# Side-chain changes in a minibinder against an archaeal rubrerythrin-domain protein

Target, a rubrerythrin diiron-binding domain-containing protein: MVEIRTSDELLTFLQKALEIEASFESMSQWESYINIKKDEFRDVVSELISESEKHKAMVEELISKVKVNHQWQMPSIRPREFDFKNKTEFEIMMELSKYEKLAYDIYKNIYDALKKSDLTNLVREGDSGLFFSTLELLINDESDHQSKIARYVGKVERIR

Starting binder, 64 residues: MTRQEEIYEAYAASNPGNPELVRRIELLYELFLDYVKDRGDDASDDDLDELRWMLDSAVEAYNQ

Computed backbone of the complex, before any changes:
């Protein structure tokens, strides 16, 4: 595991997380397609979209707590594009599972690295407790999302 | 050399003399390796596309 030593390194991971959460949020452009699907598929995907809006705000809050110079600016992000028209519900769920796992890995890597580091170099004074508690919430939410997708996929495989 | 190593080296080589960007590329590559390791299989074409996305976005963010 690569050690996080600088604010730029921490921000690299947080910016990637923000891109993933924005990618889930962008699924809202497919809402007409999602809403004609079976209730269970629609409910899972709608929950992931709603959760991504919350998580995006949480990641932005984490970014705001990182020690940066006064010249630092939030860069443009490149959310992933989804194509609900040309994929089965199973293929869509497997793709979403990949991004939930990646988000989980990002939050977990940050959490573990910061447990071993002196946070006063990376996070604004007085903010470390909230930083860790927010990461714990993100980690737990991503684990829950992975479980919901796995249960959906398990039901589809059994019917097949 | 593995396919993901070829990708990583191409991105690092395309940004010579920029150690800060190369470090960001390295961090994201290590994150990608952890992700693939958990699956126990070689990286698929989809995984390599994901790696390219991750590295492209980091390069664009840095150059902004």
């Amino acid at each position: 595991m690569v050690e996080i030593r600088t604010s730029d390194e921490l921000l690299t991971f947080l910016q990637k997380a923000l891109e993933i959460e924005a990618s889930f949020e962008s699924m809202s452009q497919w809402e007409s397609y999602i809403n004609i699907k079976k209730d269970e598929f629609r409910d899972v995907v709608s929950e992931l979209i709603s959760e991504s809006e919350k998580h995006k705000a949480m990641v932005e809050e984490l970014i705001s707590k990182v020690k940066v110079n006064h010249q630092w600016q939030m860069p443009s992000i490149r959310p992933r594009e989804f194509d609900f028209k040309n994929k089965t519900e199973f293929e869509i769920m497997m793709e979403l599972s990949k991004y939930e796992k990646l988000a989980y890995d990002i939050y977990k890597n940050i959490y573990d690295a910061l447990k071993k580091s002196d946070l006063t170099n990376l996070v604004r004074e007085g903010d470390s407790g909230l930083f860790f508690s927010t990461l714990e919430l993100l980690i737990n939410d991503e684990s829950d999302h992975q479980s919901k997708i796995a249960r959906y996929v398990g039901k589809v495989e059994r019917i097949r | 050399m593995t396919r993901q190593e070829e990708i990583y080296e191409a991105y690092a080589a395309s940004n010579p003399g920029n150690p800060e960007l190369v470090r960001r590329i390295e961090l994201l590559y290590e994150l990608f390796l952890d992700y693939v390791k958990d699956r126990g299989d070689d990286a698929s074409d989809d995984d390599l596309d994901e790696l390219r996305w991750m590295l492209d976005s980091a390069v664009e963010a840095y150059n902004q």

Binder helix 2 lies across target Glu9, Thr12 and Phe13 and reaches target Lys101, Asp105 and Ile106. Binder helix 3 meets target Lys16, Lys98 and a loop carrying Pro75, Ser76, Arg78 and Arg80. All structures and binding outcomes here are computational predictions, and none has been measured experimentally.

Each candidate is made from, and compared with, the baseline: the best design so far.

## R23A, L27R, D49S, E60Q

Binder Arg23, Asp49 and Glu60 form salt bridges with target Glu9, Arg80 and Arg78, respectively, while binder Leu27 rests on target Glu9 and Phe13. The calculation strongly disfavors this candidate. No reliable complex emerges, plausibly because three ion pairs and a nonpolar contact are removed together.

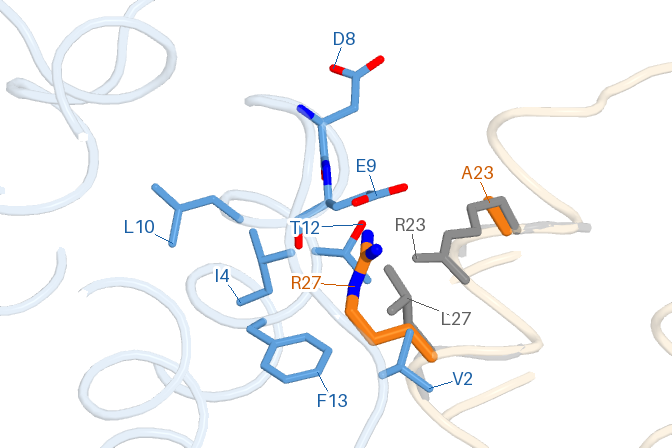
L27R and R23A overlaid on the baseline pose near target Glu9 and Phe13, with old side chains gray, new ones orange and target residues blue. The close-ups each come from a single predicted structure, whose polar contacts are dashed; only those that persist from model to model count as bonds in the text.

## L27Y, Q64N

Binder Leu27 touches target Glu9 and Phe13, and binder Gln64 hydrogen-bonds to target Ser76. Predicted affinity is much lower. The binder's placement becomes uncertain; tyrosine may be too bulky, or asparagine too short.

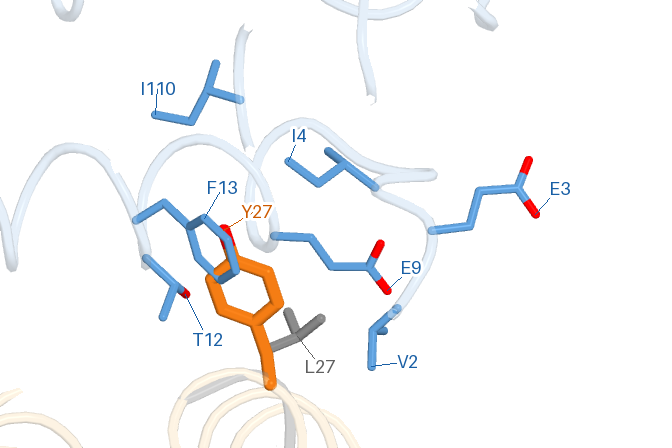
L27Y overlaid on the baseline pose near target Glu9, Thr12 and Phe13.

## L31S, D49W, D56W

Binder Leu31 contacts target Asp105 and Ile106, while binder Asp49 and Asp56 pair with target Arg80 and Arg78. The changes are predicted to impair binding severely. No dependable pose remains, perhaps because serine offers little nonpolar surface and tryptophan cannot balance an arginine's charge.

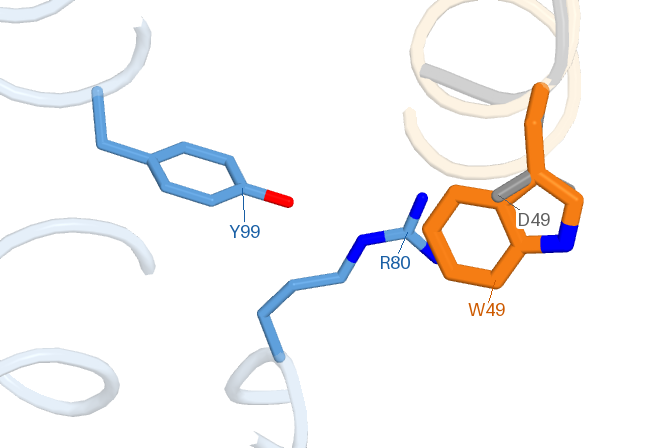
D49W overlaid on the baseline pose beside target Arg80 and Tyr99.

## E20W, E60D

Binder Glu20 sits near the like-charged target Asp8, and binder Glu60 pairs with target Arg78. This candidate is disfavored by the calculation. Binder Trp20 only grazes target Asp8. Binder Asp60 keeps its salt bridge, but binder Asp56 loses its own to the same arginine, so shortening one acid may disturb the shared arrangement.

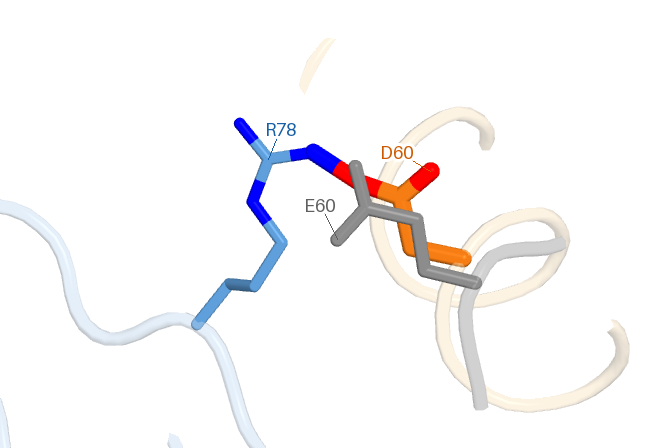
E60D beside target Arg78.

## R23Q, R24M, L28Q, M54F

Binder Arg23 and Arg24 pair with target Glu9 and Asp8; binder Leu28 and Met54 both touch target Lys16. Predicted affinity is far lower. Both salt bridges vanish and binder Gln28 keeps only target Thr12. These losses probably outweigh the new contact between binder Phe54 and target Leu102.

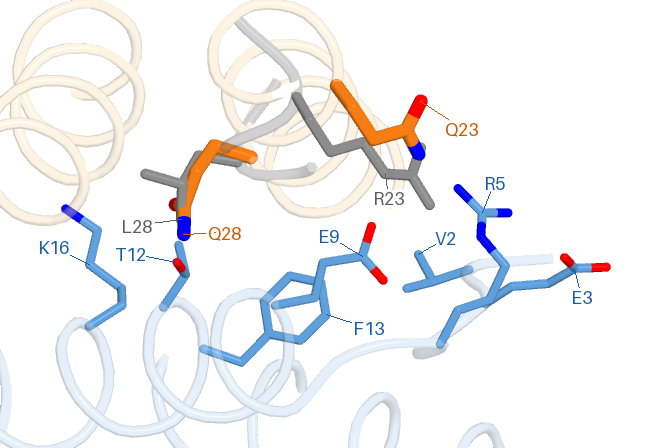
L28Q and R23Q near target Glu9, Thr12 and Lys16.

## R24Y, E30D, D49E, M54I

Binder Arg24 pairs with target Asp8, and binder Asp49 with target Arg80. Binder Glu30 brushes target Val2, and binder Met54 lies against target Lys16. The calculation strongly disfavors the set. Without a credible pose, the contacts cannot identify a cause.

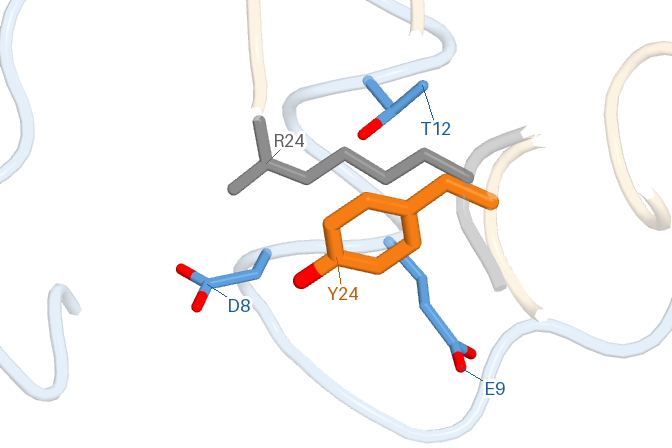
R24Y near target Asp8, Glu9 and Thr12.

## Y35L, D38E, D56Y

Binder Tyr35 rests on target Lys101, which also pairs with binder Asp38; binder Asp56 pairs with target Arg78. The changes are predicted to impair binding greatly. Binder Leu35 now touches target Asp105, and binder Tyr56 finds no steady partner. Binder Glu38 loses its salt bridge yet stays near target Asp105, probably leaving repulsion uncompensated.

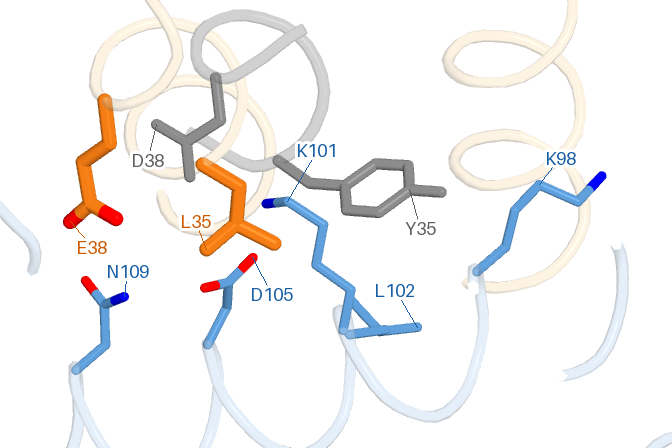
Y35L and D38E near target Lys101 and Asp105.

## R23Q, Q64S

Binder Arg23 pairs with target Glu9 and hydrogen-bonds to the backbone of target Glu3; binder Gln64 hydrogen-bonds to target Ser76. Predicted affinity is much lower. Both shorter replacements merely skim the target, suggesting that reach or charge matters at one or both sites.

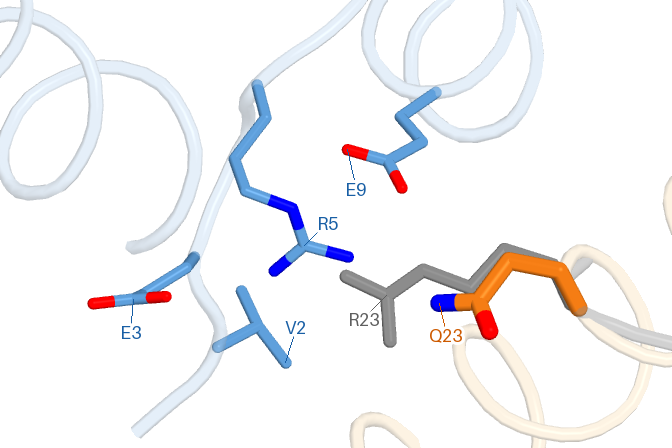
R23Q near target Glu3, Arg5 and Glu9.

## L31F, Y35G

Binder Leu31 contacts target Asp105 and Ile106, and binder Tyr35 contacts target Lys101. The calculation favors this candidate, which becomes the baseline. Binder Phe31 keeps leucine's partners and adds target Phe13, Leu102 and Asn109, while binder Gly35 has no lasting contact. The broad ring probably fills this partly hydrophobic patch better, although the two changes are not separated.

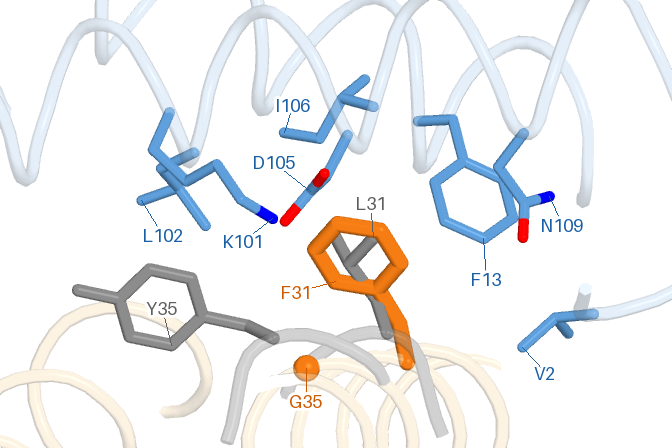
L31F and Y35G near target Phe13, Lys101, Leu102 and Ile106.

## L27R, F31Y, D46N, D49P

Binder Leu27 and Phe31 share target Phe13. Binder Asp46 lies near the like-charged target Glu95, and binder Asp49 pairs with target Arg80. Predicted affinity is far lower. The model finds no convincing arrangement; polar groups may suit the nonpolar patch poorly, and proline may distort helix 3.

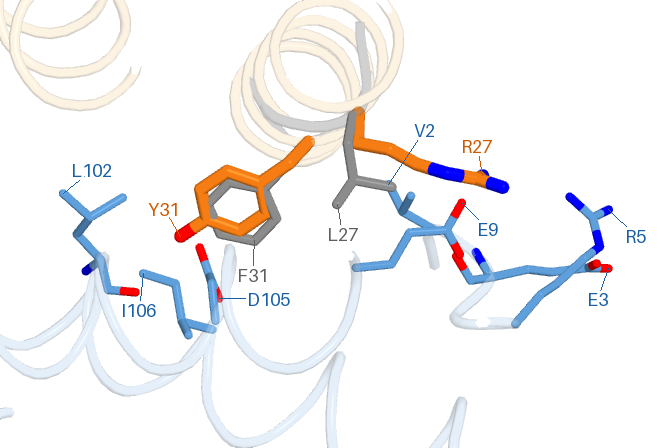
F31Y and L27R overlaid on the baseline pose near target Glu9, Leu102 and Ile106.

## F31Y, D56Q, E60A

Binder Phe31 occupies the patch around target Phe13 and Ile106, while binder Asp56 and Glu60 both pair with target Arg78. The calculation strongly disfavors these changes. The pose shifts, binder Tyr31 only brushes target Leu102, and both salt bridges disappear. The added hydroxyl, the missing acids or both could be responsible.

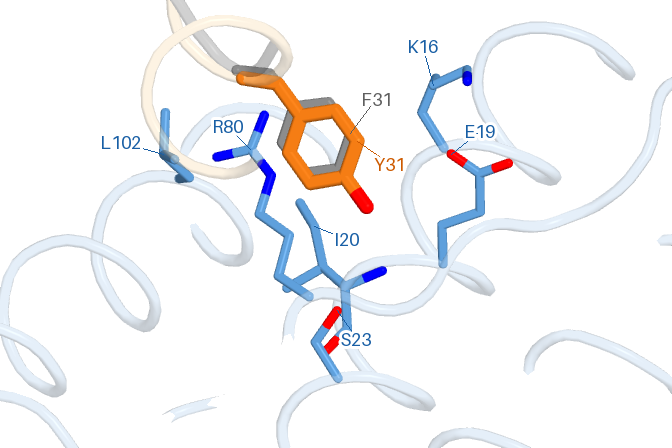
F31Y near target Lys16, Ile20 and Leu102, with the baseline binder overlaid on the new pose.

## F31H, M54W

Binder Phe31 touches target Phe13, Leu102 and Ile106, among others; binder Met54 touches target Lys16. The pair is predicted to impair binding. Binder His31 hydrogen-bonds to target Asn109 but loses target Leu102, which binder Trp54 now reaches. A hydrogen bond may be poor compensation for a smaller, more polar ring.

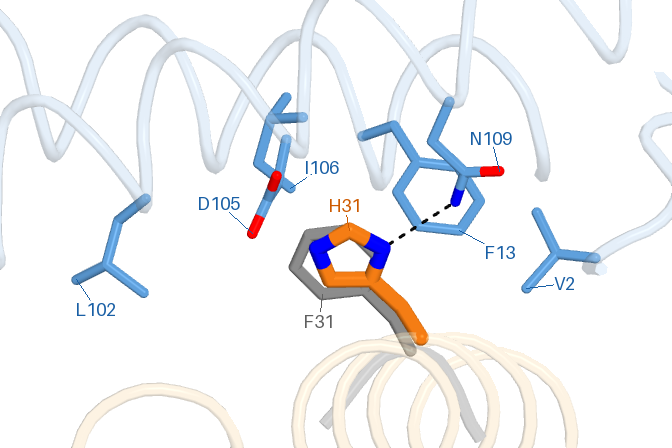
F31H among target Phe13, Leu102, Ile106 and Asn109.

## R24D, L27M, E50Q

Binder Arg24 and Glu50 pair with target Asp8 and Lys98, and binder Leu27 covers target Val2, Glu9, Thr12 and Phe13. Predicted affinity is much lower. No trustworthy pose results, and placing an acid beside target Asp8 is one plausible cause.

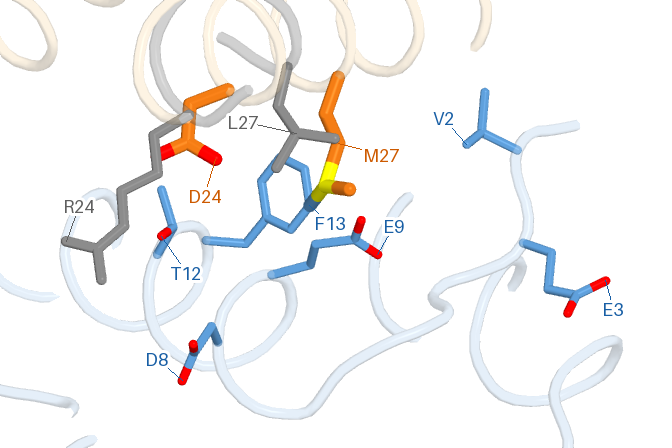
L27M and R24D overlaid on the baseline pose near target Asp8, Glu9 and Phe13.

## E50R, A61P

Binder Glu50 pairs with target Lys98 and touches target Leu102; binder Ala61 rests on target Pro75. Predicted affinity is about the same, and the baseline stays. Binder Pro61 keeps its partner, and binder Arg50 lies against target Lys98 and Tyr99. Binder Asp46 now pairs with that lysine, possibly offsetting the charge reversal.

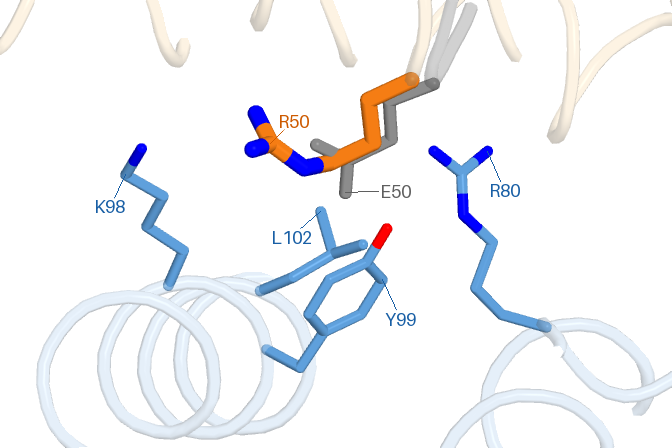
E50R near target Arg80, Lys98 and Tyr99.

## S14A, P16A, G35F

Binder Ser14, Pro16 and Gly35 have no persistent target contacts. The changes are predicted to improve binding, and all three enter the baseline. Binder Phe35 lies against target Leu102 and against target Lys98 and Lys101, whose hydrocarbon stems can accommodate a ring. This packing is the likeliest explanation, though the alanines, still without contacts, could affect the fold.

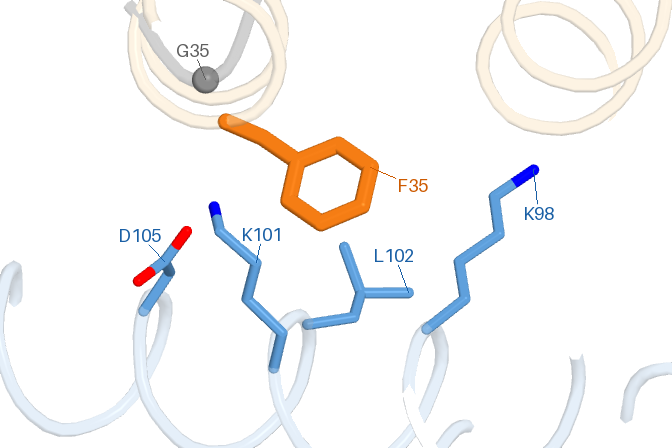
G35F near target Lys98, Lys101 and Leu102.

## L27E, E50V

Binder Leu27 touches target Glu9 and Phe13, while binder Glu50 pairs with target Arg80 and hydrogen-bonds to target Tyr99. This candidate is strongly disfavored by the calculation. The binder adopts a different pose, with its Glu27 grazing target Val2 and its Val50 on target Thr12 and Ile77. Repulsion from target Glu9 may help displace it.

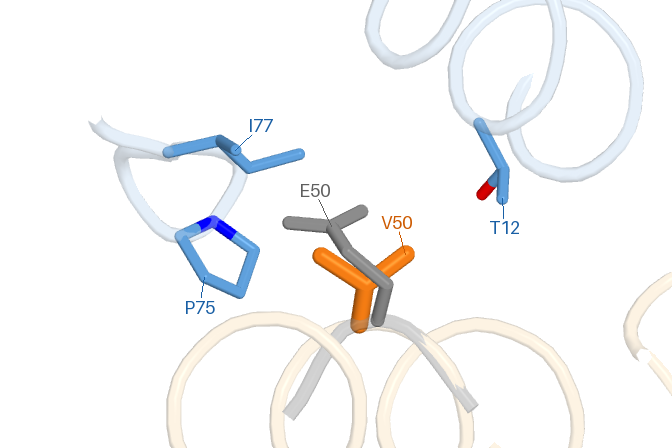
E50V near target Thr12, Pro75 and Ile77, with the baseline binder overlaid on the new pose.

## F31M, F35V

Binder Phe31 and Phe35 flank target Leu102, together spanning target Phe13 to Lys101. Predicted affinity is far lower. Binder Met31 loses target Leu102 and Asp105, and binder Val35 touches those two but neither lysine, Lys98 or Lys101. Both replacements are hydrophobic, so size and shape probably matter too.

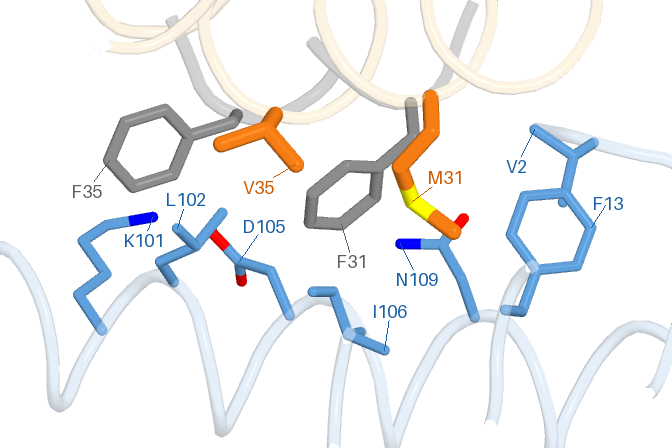
F31M and F35V near target Phe13, Lys101 and Leu102.

## D38Y, E60Q

Binder Asp38 has no steady contact in this baseline, and binder Glu60 pairs with target Arg78. The changes are predicted to impair binding severely. No reliable pose is found; neutralizing the arginine's partner is a plausible cause, though tyrosine's bulk may contribute.

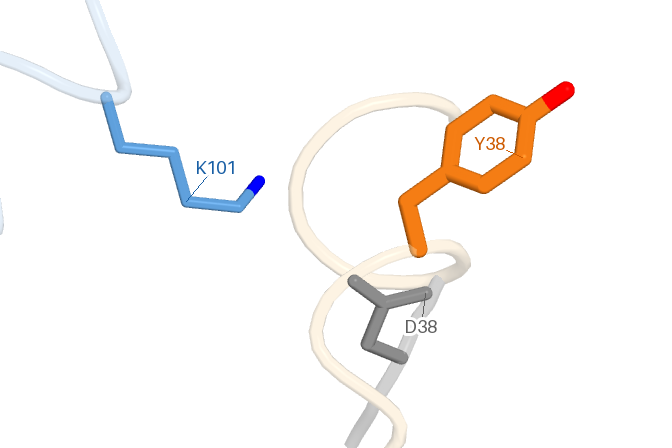
D38Y overlaid on the baseline pose beside target Lys101.

## A12K, R24A, R39Y, L55F

Binder Arg24 pairs with target Asp8 and touches target Thr12; binder Ala12, Arg39 and Leu55 have no steady contacts. The calculation favors this candidate, and all four changes are kept. Only binder Tyr39 among them holds contact with the target, at Lys98 and Lys101. Binder Asp38 and Glu50 also gain salt bridges with target Lys101 and Lys16. Extending the aromatic surface while removing a positive charge near the lysines may outweigh the lost pair with target Asp8.

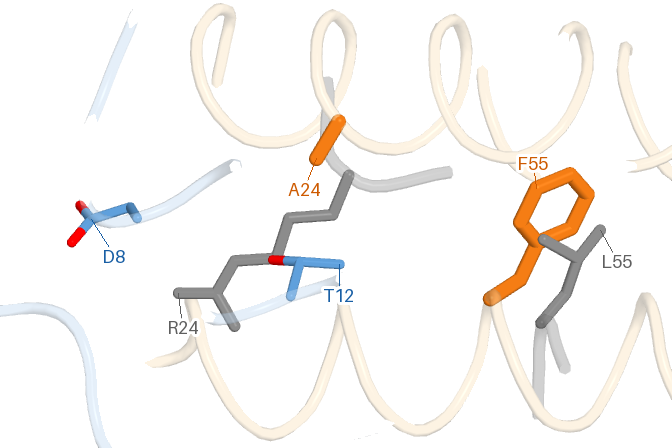
R24A and L55F, with target Asp8 and Thr12.

## The resulting design

That candidate is the best overall, with a confidently modeled interface and much higher predicted affinity than the start. It carries A12K, S14A, P16A, R24A, L31F, Y35F, R39Y and L55F.

Final binder: MTRQEEIYEAYKAANAGNPELVRAIELLYEFFLDFVKDYGDDASDDDLDELRWMFDSAVEAYNQ

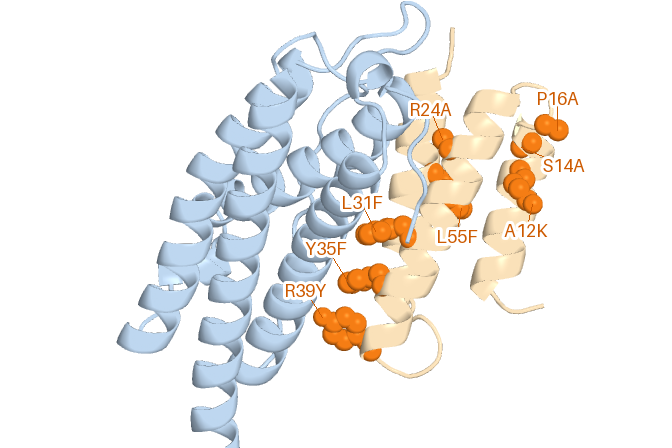
The final complex, with the target pale blue, the binder pale orange and side chains that differ from the start as orange spheres.

## What the predictions favor

Every candidate combines changes, so preferences at single positions are inferences.

The predictions favor a row of aromatic side chains on binder helix 2: Phe31 against target Phe13, Leu102 and Ile106, then Phe35 and Tyr39 along target Lys98 and Lys101. Binder Leu27 adds compact nonpolar packing on target Glu9 and Phe13, and every candidate replacing it is strongly disfavored.

Around this core, they favor a long basic side chain at binder 23 for target Glu9, glutamate at binder 60 for target Arg78, and aspartate at binder 38 for target Lys101. Other salt bridges appear more negotiable: binder 24 accepts alanine, and binder 50 accepts arginine in one combination.

The calculations argue against polar or smaller side chains at binder 31, charged or bulky ones at binder 27, an acid facing target Asp8 from binder 24, and removing the acids that face the target's arginine-bearing loop.